# Changes to a nanobody against a Vibrio nuclear transport factor 2 family protein

The target is a nuclear transport factor 2 family protein from Vibrio.

Target sequence: MEISKSTVVARAISDATPSSTESFDVEVIKSIDASWERALNEGARSVVENLLHHDFVWVHNQAEMIQHSKSDFLEFFDTAFLSSVQRSASTRTGTRNQRHVKVLTHSETAVVYGFTDVKRAGGNVTELDTRPLLVFHFMRTYVKSPNGYLLLANHTMLLSESK

Starting nanobody, numbered sequentially along the chain: EVQLVESGGGLVQPGGSLRLSCAASGYTVSNAYNGWYRQAPGKGREFVAAISAFGRTDYADSVKGRFTISRDNSKNTVYLQMNSLRAEDTAVYYCAADPLDLGPVAYWGQGTQVTVSS

Predicted structure:
Amino acid sequence: MEISKSTVVARAISDATPSSTESFDVEVIKSIDASWERALNEGARSVVENLLHHDFVWVHNQAEMIQHSKSDFLEFFDTAFLSSVQRSASTRTGTRNQRHVKVLTHSETAVVYGFTDVKRAGGNVTELDTRPLLVFHFMRTYVKSPNGYLLLANHTMLLSESK
Amino acid sequence: EVQLVESGGGLVQPGGSLRLSCAASGYTVSNAYNGWYRQAPGKGREFVAAISAFGRTDYADSVKGRFTISRDNSKNTVYLQMNSLRAEDTAVYYCAADPLDLGPVAYWGQGTQVTVSS
């Protein structure tokens, strides 16, 4: 979808500073990707739902699972985060912190990659500090839409665990 | 569709043993987080044991040295060997899985009753 004619034409002058436009897209994408990690950590369903492209795919190296659509993932999300049994055993996932996040942009596509450190919450708060730290690689593909970027694909690989 | 089906519960005398089984379908147990939780009447669900994707095991203090979690990848099954059972081990035991990188336990079985009494 093309933006309005006046916006497109507005700035051959903006082309005189092309790195600022690319810098803006990079910072926007980093912010969006951080919000994805926070939404997973907090169980924020509406944030997840609004971010996902209809054709979203998540390929997991562990468990040999692939979620083939936005609706497949949201069904899983509702099971994992919102059930009353889950709230009884644990109401939080623990922590999810990113490291070494990089962004590549090309045309209408942005790829975000890096590491996520995950510490799982147990059902007992005192056991949280004894849970191993899980280290994941990730690569996420965003596509540009009229109102921002949508998450199209997520690939995650469990690399290690440590204390 | 992910399913977890527990079996192997029953009535046992103090000091006895039971082995619980959790047959999993819809995902591969060999590189996923799997665990066991239990719930006694009128109490919250508590952690018992887990085995990580890398095979690391973790246990609640109350069961260390008596309970062993394991898995058989060819049968896609997780086990809980319970030895030296005590009255306070009486509970419904639930198989649990977090096969994805989200952190919460995503799937639960329906539970199997373990009763330790003379």

Nothing here comes from a measurement: the structures and the effects on binding are all predicted.

## Trial 1: L102F

Of the starting design, our first baseline, and its L102F variant, the better predicted binder is the baseline. Leu102, in CDR3, lies against the target's Trp58, Phe76 and Phe81. A phenylalanine keeps those neighbours and also reaches target Leu40, Phe73 and Phe77.

However, the nanobody shifts, and CDR1 pays for it. Its Tyr27 leaves target Ala63 and Met65, and its Thr28 loses a backbone hydrogen bond to Ala63. In this setting, those losses seem to outweigh the extra burial, and Leu102 stays.

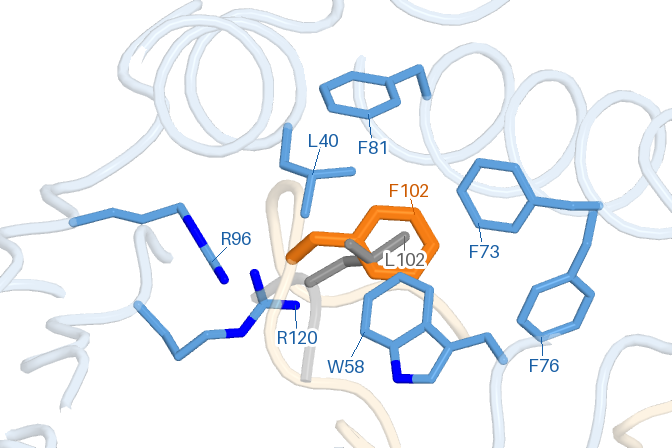
L102F, with the old side chain in gray, the new one in orange and target residues, including Trp58, Phe76 and Phe81, in blue. The close-ups each come from a single predicted structure, whose polar contacts are dashed; a bond that most other predictions lack is treated as absent in the text.

## Trial 2: G103K

With G103K, the nanobody is predicted to bind more weakly than the baseline. Gly103 in CDR3 only grazes target Arg120, and the lysine does no more than brush target Leu40, Glu42 and Arg120.

The binder moves, bringing CDR3 onto target His60 while its Tyr27 and Thr28 lose contacts around target Ala63 and Glu64. The long, charged side chain appears to disturb the fit without finding a firm partner.

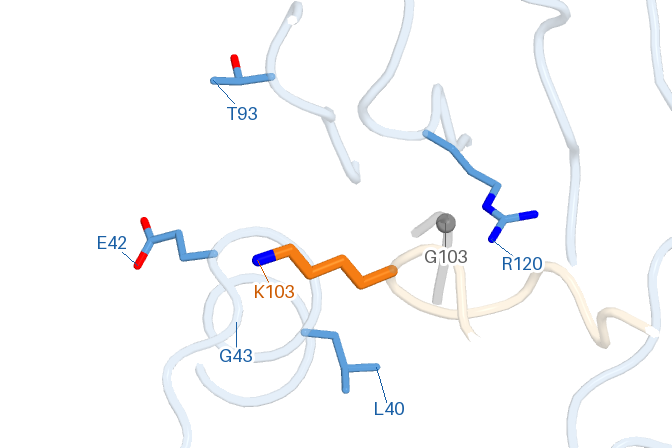
G103K, shown with target Leu40, Glu42 and Arg120.

## Trial 3: G103M

For G103M, the predicted effect on binding is unfavorable. Methionine finds more surface than glycine did, resting against target Gly94, Lys119 and Arg120, and binder Pro104 reaches target Ser84. Binder Asn31, though, loses its hydrogen bond to the backbone of target Ala63.

An uncharged side chain also does worse here, so the loop may depend on glycine's small size or backbone freedom. Gly103 stays.

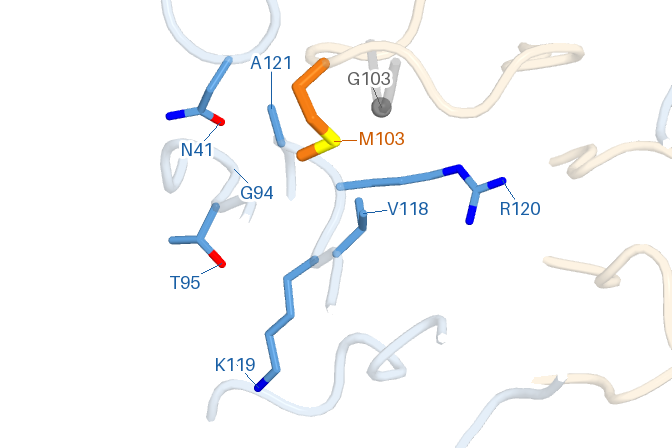
G103M beside target Gly94, Lys119 and Arg120.

## Trial 4: D101M

With D101M, affinity is expected to decrease. Asp101 in CDR3 makes only glancing contact with target Phe136, whereas methionine settles against target Gln62, Leu134 and Phe136. The loop also gains contacts with target Arg120.

Against that, binder Asn31 loses its hydrogen bond to target Ala63, and binder Phe54 and Tyr107 leave target Leu159 and Thr79, respectively. Hydrophobic bulk here apparently does not repay those scattered losses, and the change is dropped.

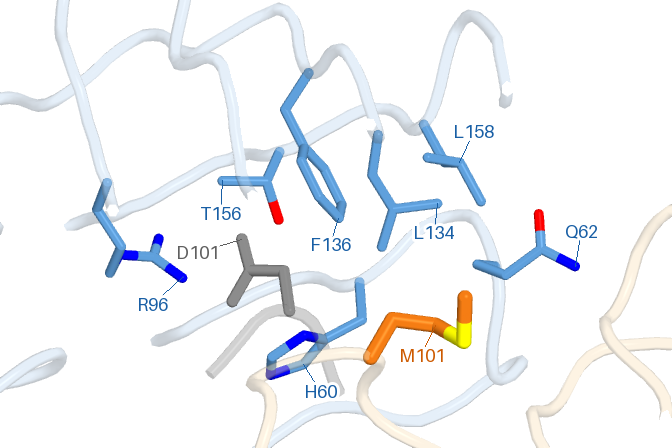
D101M among target Gln62, Leu134 and Phe136.

## Trial 5: D101N

The prediction for D101N is improved binding. Where aspartate merely skimmed target Phe136, asparagine hydrogen-bonds to target Gln62 and Arg120 and touches Leu158. Binder Asp98 and Leu102 gain contact with target Arg120 and His60, respectively. In CDR1, Asn31 settles against target Ala63 as Tyr27 and Thr28 let go of it.

The amide keeps aspartate's size, sheds its charge and can donate hydrogen bonds, which plausibly suits this partly polar, partly hydrophobic spot. D101N joins the baseline.

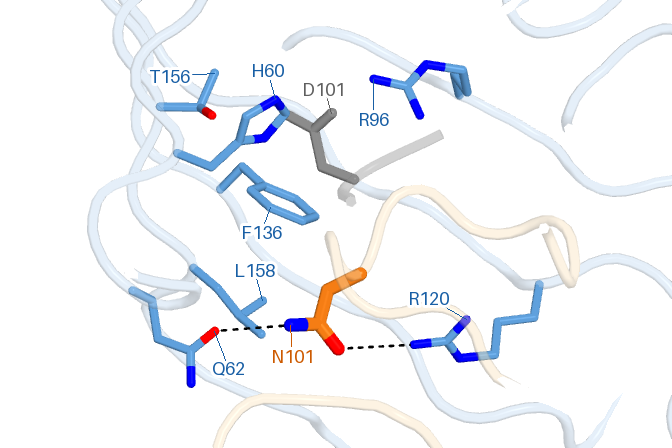
D101N with target Gln62, Arg120, Phe136 and Leu158.

## Trial 6: Y33F

Between the new baseline and its Y33F variant, the prediction favors the baseline. Tyr33 in CDR1 leans on target Arg120, and phenylalanine does the same, with no contact changing elsewhere. The hydroxyl seems to matter, but the contacts do not show why. Tyr33 is kept.

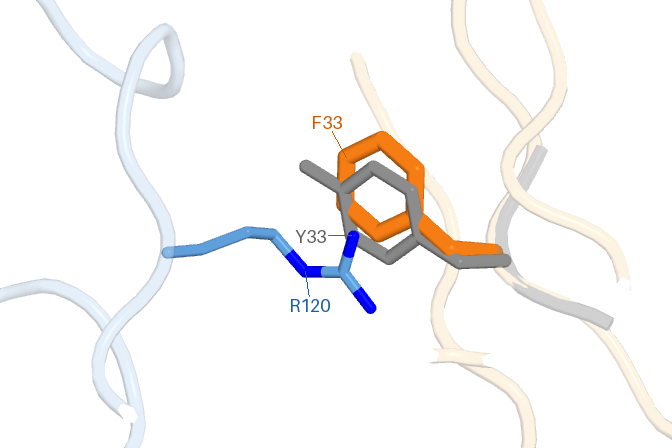
Y33F next to target Arg120.

## Trial 7: Y27V

The Y27V variant is modelled as a weaker binder than the baseline. Tyr27 in CDR1 now only skirts target Met65, and the shorter valine makes no lasting contact with the target.

Binder Asn31 also stops resting on target Ala63, and binder Asn101 loses its hydrogen bond to target Gln62. The tyrosine may help position the loops more than its own light contact suggests, and it stays.

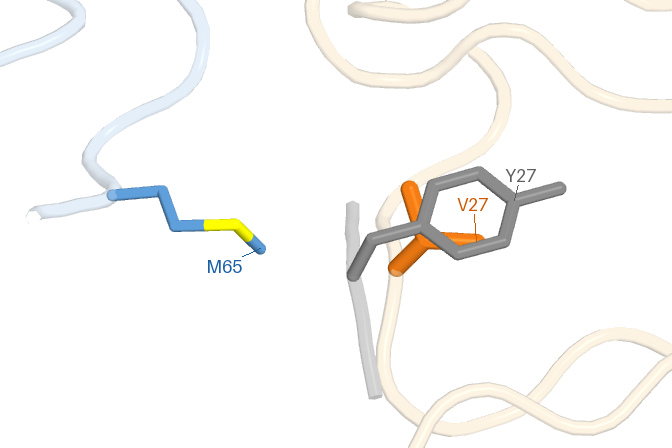
Y27V near target Met65.

## Trial 8: F54L

On F54L, the computed verdict is unfavorable. Phe54 in CDR2 lies along the target strand from Leu158 to Glu161. Leucine covers most of that stretch but misses Leu159, and the hydrogen bond from binder Asn101 to target Gln62 goes too. A broad, flat ring probably covers the strand better than a branched side chain, and Phe54 remains.

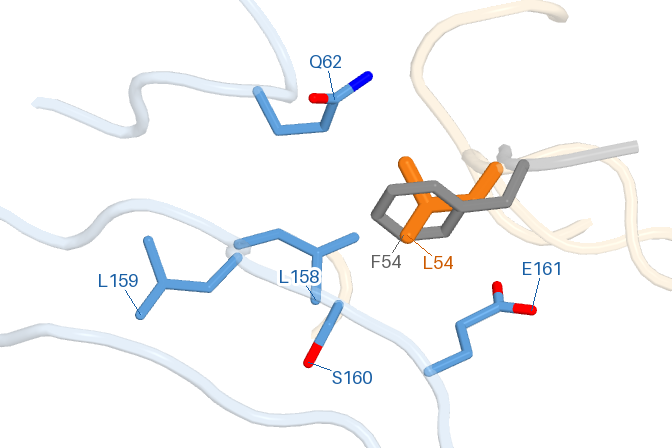
F54L with target Leu158, Leu159, Ser160 and Glu161.

## Trial 9: L102F

When L102F is made on the baseline carrying Asn101, predicted affinity increases. Here Leu102 touches target Trp58, His60, Phe76 and Phe81, and its backbone hydrogen-bonds to target Arg96. Phenylalanine gives up His60, keeps the rest and adds target Leu40, Phe73 and Ala80, filling more of this aromatic pocket.

Unlike in trial 1, the nanobody holds its position and loses nothing elsewhere. The two backgrounds differ only by D101N, so asparagine presumably seats the loop in a way that accommodates the ring. L102F is carried forward.

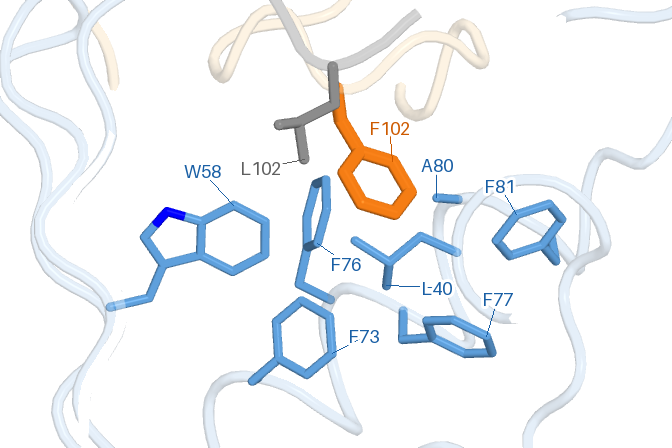
L102F among target Leu40, Trp58, Phe73, Phe76 and Phe81.

## Trial 10: F102G

F102G comes out with far poorer predicted binding. Glycine preserves the backbone hydrogen bond to target Arg96 but gives up everything the ring touched, including target Trp58, Phe73, Phe76 and Phe81. CDR1 also loses hydrogen bonds to target Gln62 and Ala63, though it gains one to Glu64.

The size of the drop suggests that filling this pocket is central to the interface. Phe102 stays.

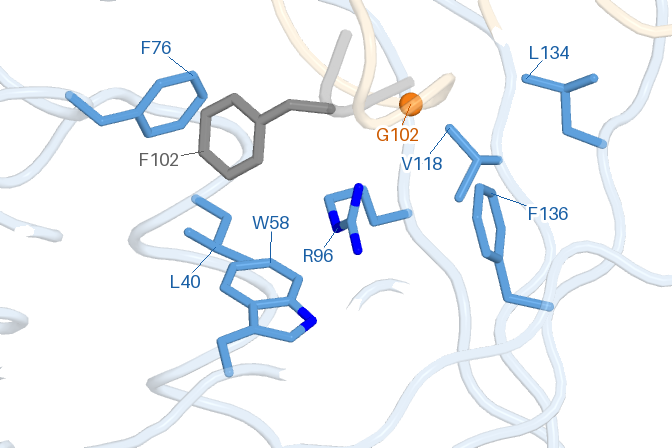
F102G with target Leu40, Trp58, Phe76 and Arg96.

## Trial 11: L100D

Of the baseline and the L100D variant, the baseline is by far the better predicted binder. Leu100 in CDR3 sits against target His60, Met65 and Phe76. Aspartate holds on to His60 and hydrogen-bonds to it, but loses Met65 and Phe76, while CDR1 loses contacts with target Ala63 and Met65.

Placing a short, charged group on this largely nonpolar surface likely costs more than the hydrogen bond returns. The change is dropped.

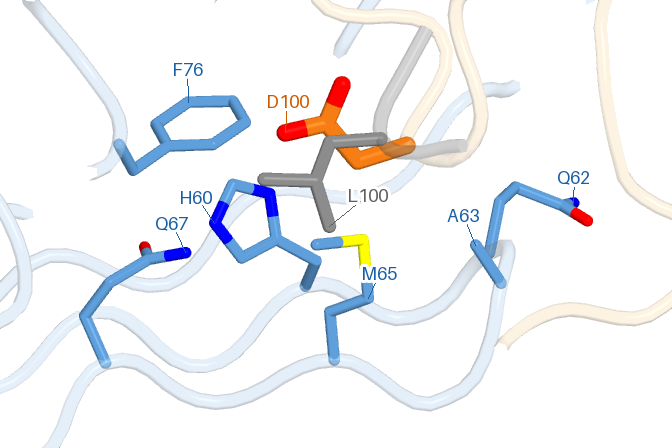
L100D beside target His60, Met65 and Phe76.

## Trial 12: D98G

The D98G variant is predicted to bind far more weakly than the baseline. Asp98 in CDR3 lies against target Arg120 and forms a salt bridge with it. With glycine, the nanobody cannot be placed reliably on the target, so there are no new contacts to interpret.

Losing the charge pair, loosening the start of CDR3, or both could be responsible. Asp98 is kept.

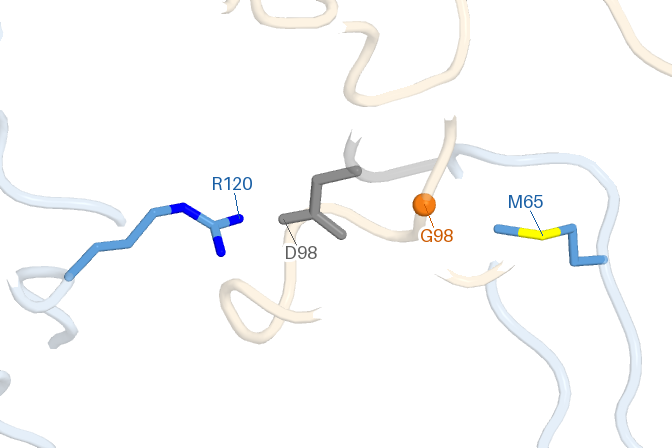
D98G with target Met65 and Arg120.

## Trial 13: Y107S

For Y107S, the prediction is unfavorable. Tyr107, at the end of CDR3, rests on Phe76 in a target helix, while serine keeps no consistent contact. Binder Leu100 and Phe102 touch that same phenylalanine, so the tyrosine probably helps close a hydrophobic cluster around it. Tyr107 stays.

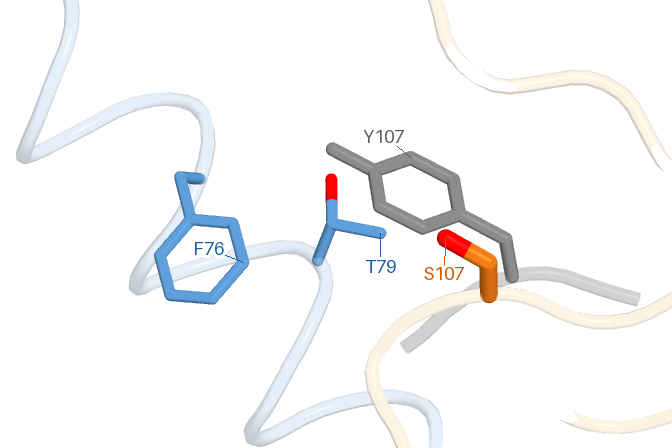
Y107S alongside target Phe76 and Thr79.

## Trial 14: G103L

With G103L, affinity is expected to fall sharply. In this baseline, Gly103 makes a backbone hydrogen bond to target Arg120. Leucine retains the bond but adds no packing of its own.

The nanobody moves, and although its Leu100 gains a backbone hydrogen bond to target Gln62, CDR1 loses contacts with target Gln62, Ala63 and Met65. Again, a side chain here seems to be accommodated at CDR1's expense, and the change is dropped.

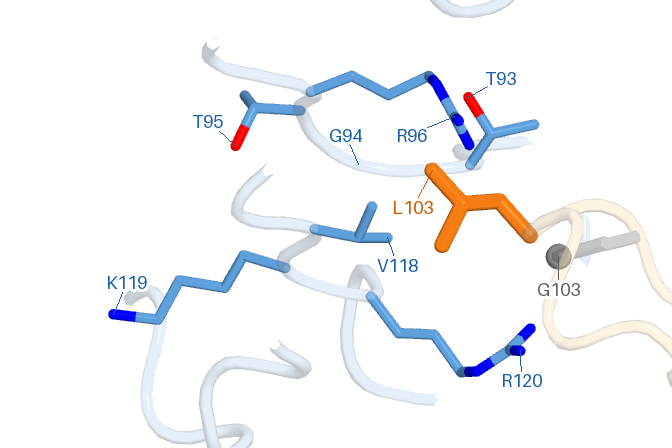
G103L with target Gly94, Arg96 and Arg120.

## Trial 15: L100H

The upshot of L100H is much poorer predicted binding. Histidine touches target His60, Met65 and Phe76 just as leucine does, so the local contacts do not explain the drop.

Farther off, some packing is gained, but binder Asn31 loses its hold on target Ala63 and binder Asn101 its hydrogen bond to target Gln62. Perhaps the rigid, polar ring nudges these neighbours out of line. Leu100 remains.

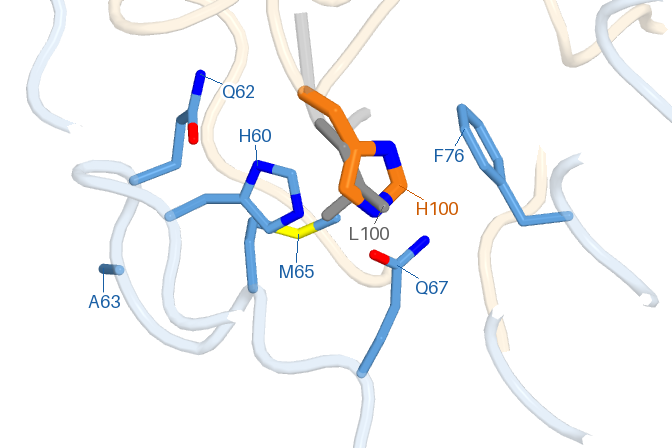
L100H among target His60, Gln62, Met65 and Phe76.

## Trial 16: G103Y

Between G103Y and the baseline, the prediction strongly favors the baseline. Tyrosine trades glycine's backbone hydrogen bond with target Arg120 for a hydrogen bond to target Asn41 and packing against Gly94, Arg120 and Ala121. Other CDR3 residues gain contacts too, but binder Asn31 loses its links to target Gln62 and Ala63.

Lysine, methionine, leucine and tyrosine have each cost CDR1 contacts, which suggests that glycine lets both loops engage together. It stays.

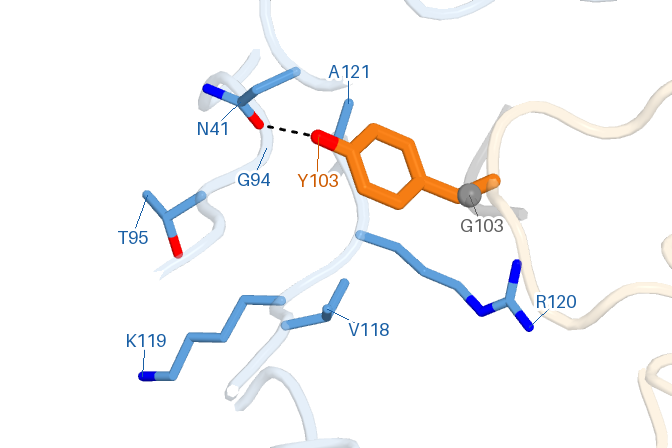
G103Y with target Asn41, Gly94, Arg120 and Ala121.

## Trial 17: P104V

The P104V variant is predicted to bind more strongly than the baseline. Proline and valine at this CDR3 position both rest on target Ala80 and Phe81, so the differences lie elsewhere. In the binder's framework, Tyr37 now hydrogen-bonds to the backbone of target Gly123, and Phe47 meets target Gly123 and Asn124.

In exchange, binder Asn31 and Gly103 lose their respective hydrogen bonds to target Ala63 and Arg120, and binder Phe102 leaves target Ala80. Releasing proline's backbone constraint while staying hydrophobic may let the framework meet this target loop. P104V joins the baseline.

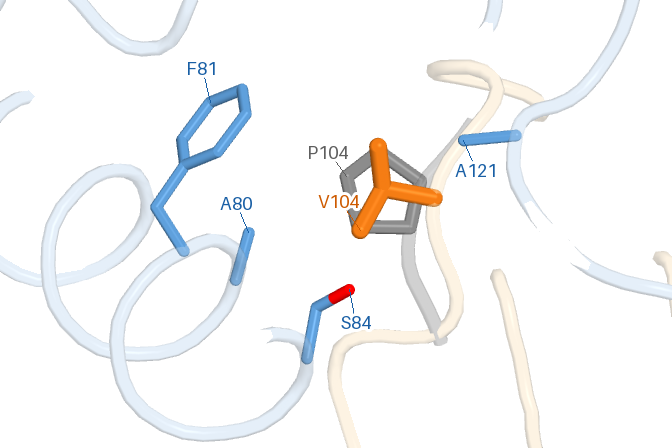
P104V beside target Ala80, Phe81 and Ser84.

## Trial 18: L100Q

For L100Q, the predicted effect is about neutral. Glutamine keeps leucine's contacts with target His60 and Phe76 and loses target Met65, which binder Pro99 picks up.

Uncharged and flexible, glutamine can apparently stand in for leucine, although this baseline carries Val104 and the one used for aspartate and histidine did not. With no clear gain, Leu100 stays.

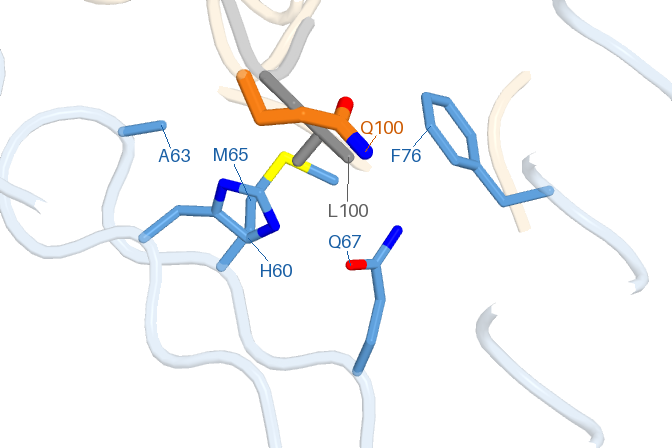
L100Q with target His60, Met65 and Phe76.

## The final design: D101N, L102F and P104V

The best design carries these three CDR3 changes. It is predicted to bind far better than the starting nanobody, and its interface is modelled with confidence.

Final sequence: EVQLVESGGGLVQPGGSLRLSCAASGYTVSNAYNGWYRQAPGKGREFVAAISAFGRTDYADSVKGRFTISRDNSKNTVYLQMNSLRAEDTAVYYCAADPLNFGVVAYWGQGTQVTVSS

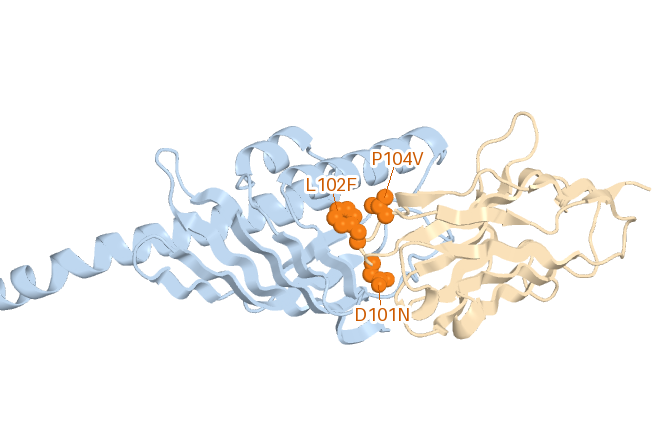
The whole final complex, with the target in pale blue, the binder in pale orange and the side chains changed by D101N, L102F and P104V as orange spheres.

## What this target wants from a binder

The predictions favor an interface built on CDR3. Binder Phe102 fills the pocket lined by target Leu40, Trp58, Phe73, Phe76 and Phe81, but it beats leucine only once the neutral, hydrogen-bonding Asn101 is in place. Binder position 98 favors an aspartate to pair with target Arg120. Position 100 takes leucine or glutamine, 103 favors glycine, and 104 does better with valine than proline.

Around that core, the predictions favor keeping the binder's aromatic residues: Tyr27 by target Met65, Tyr33 on target Arg120, Phe54 along the target strand at Leu158 to Glu161, and Tyr107 on target Phe76.

The largest predicted penalties come from stripping the side chain at binder position 98 or 102, putting aspartate or histidine at 100, and putting leucine or tyrosine at 103. Extra local contacts are a poor guide on their own, since several changes that add them loosen CDR1 and lower predicted binding.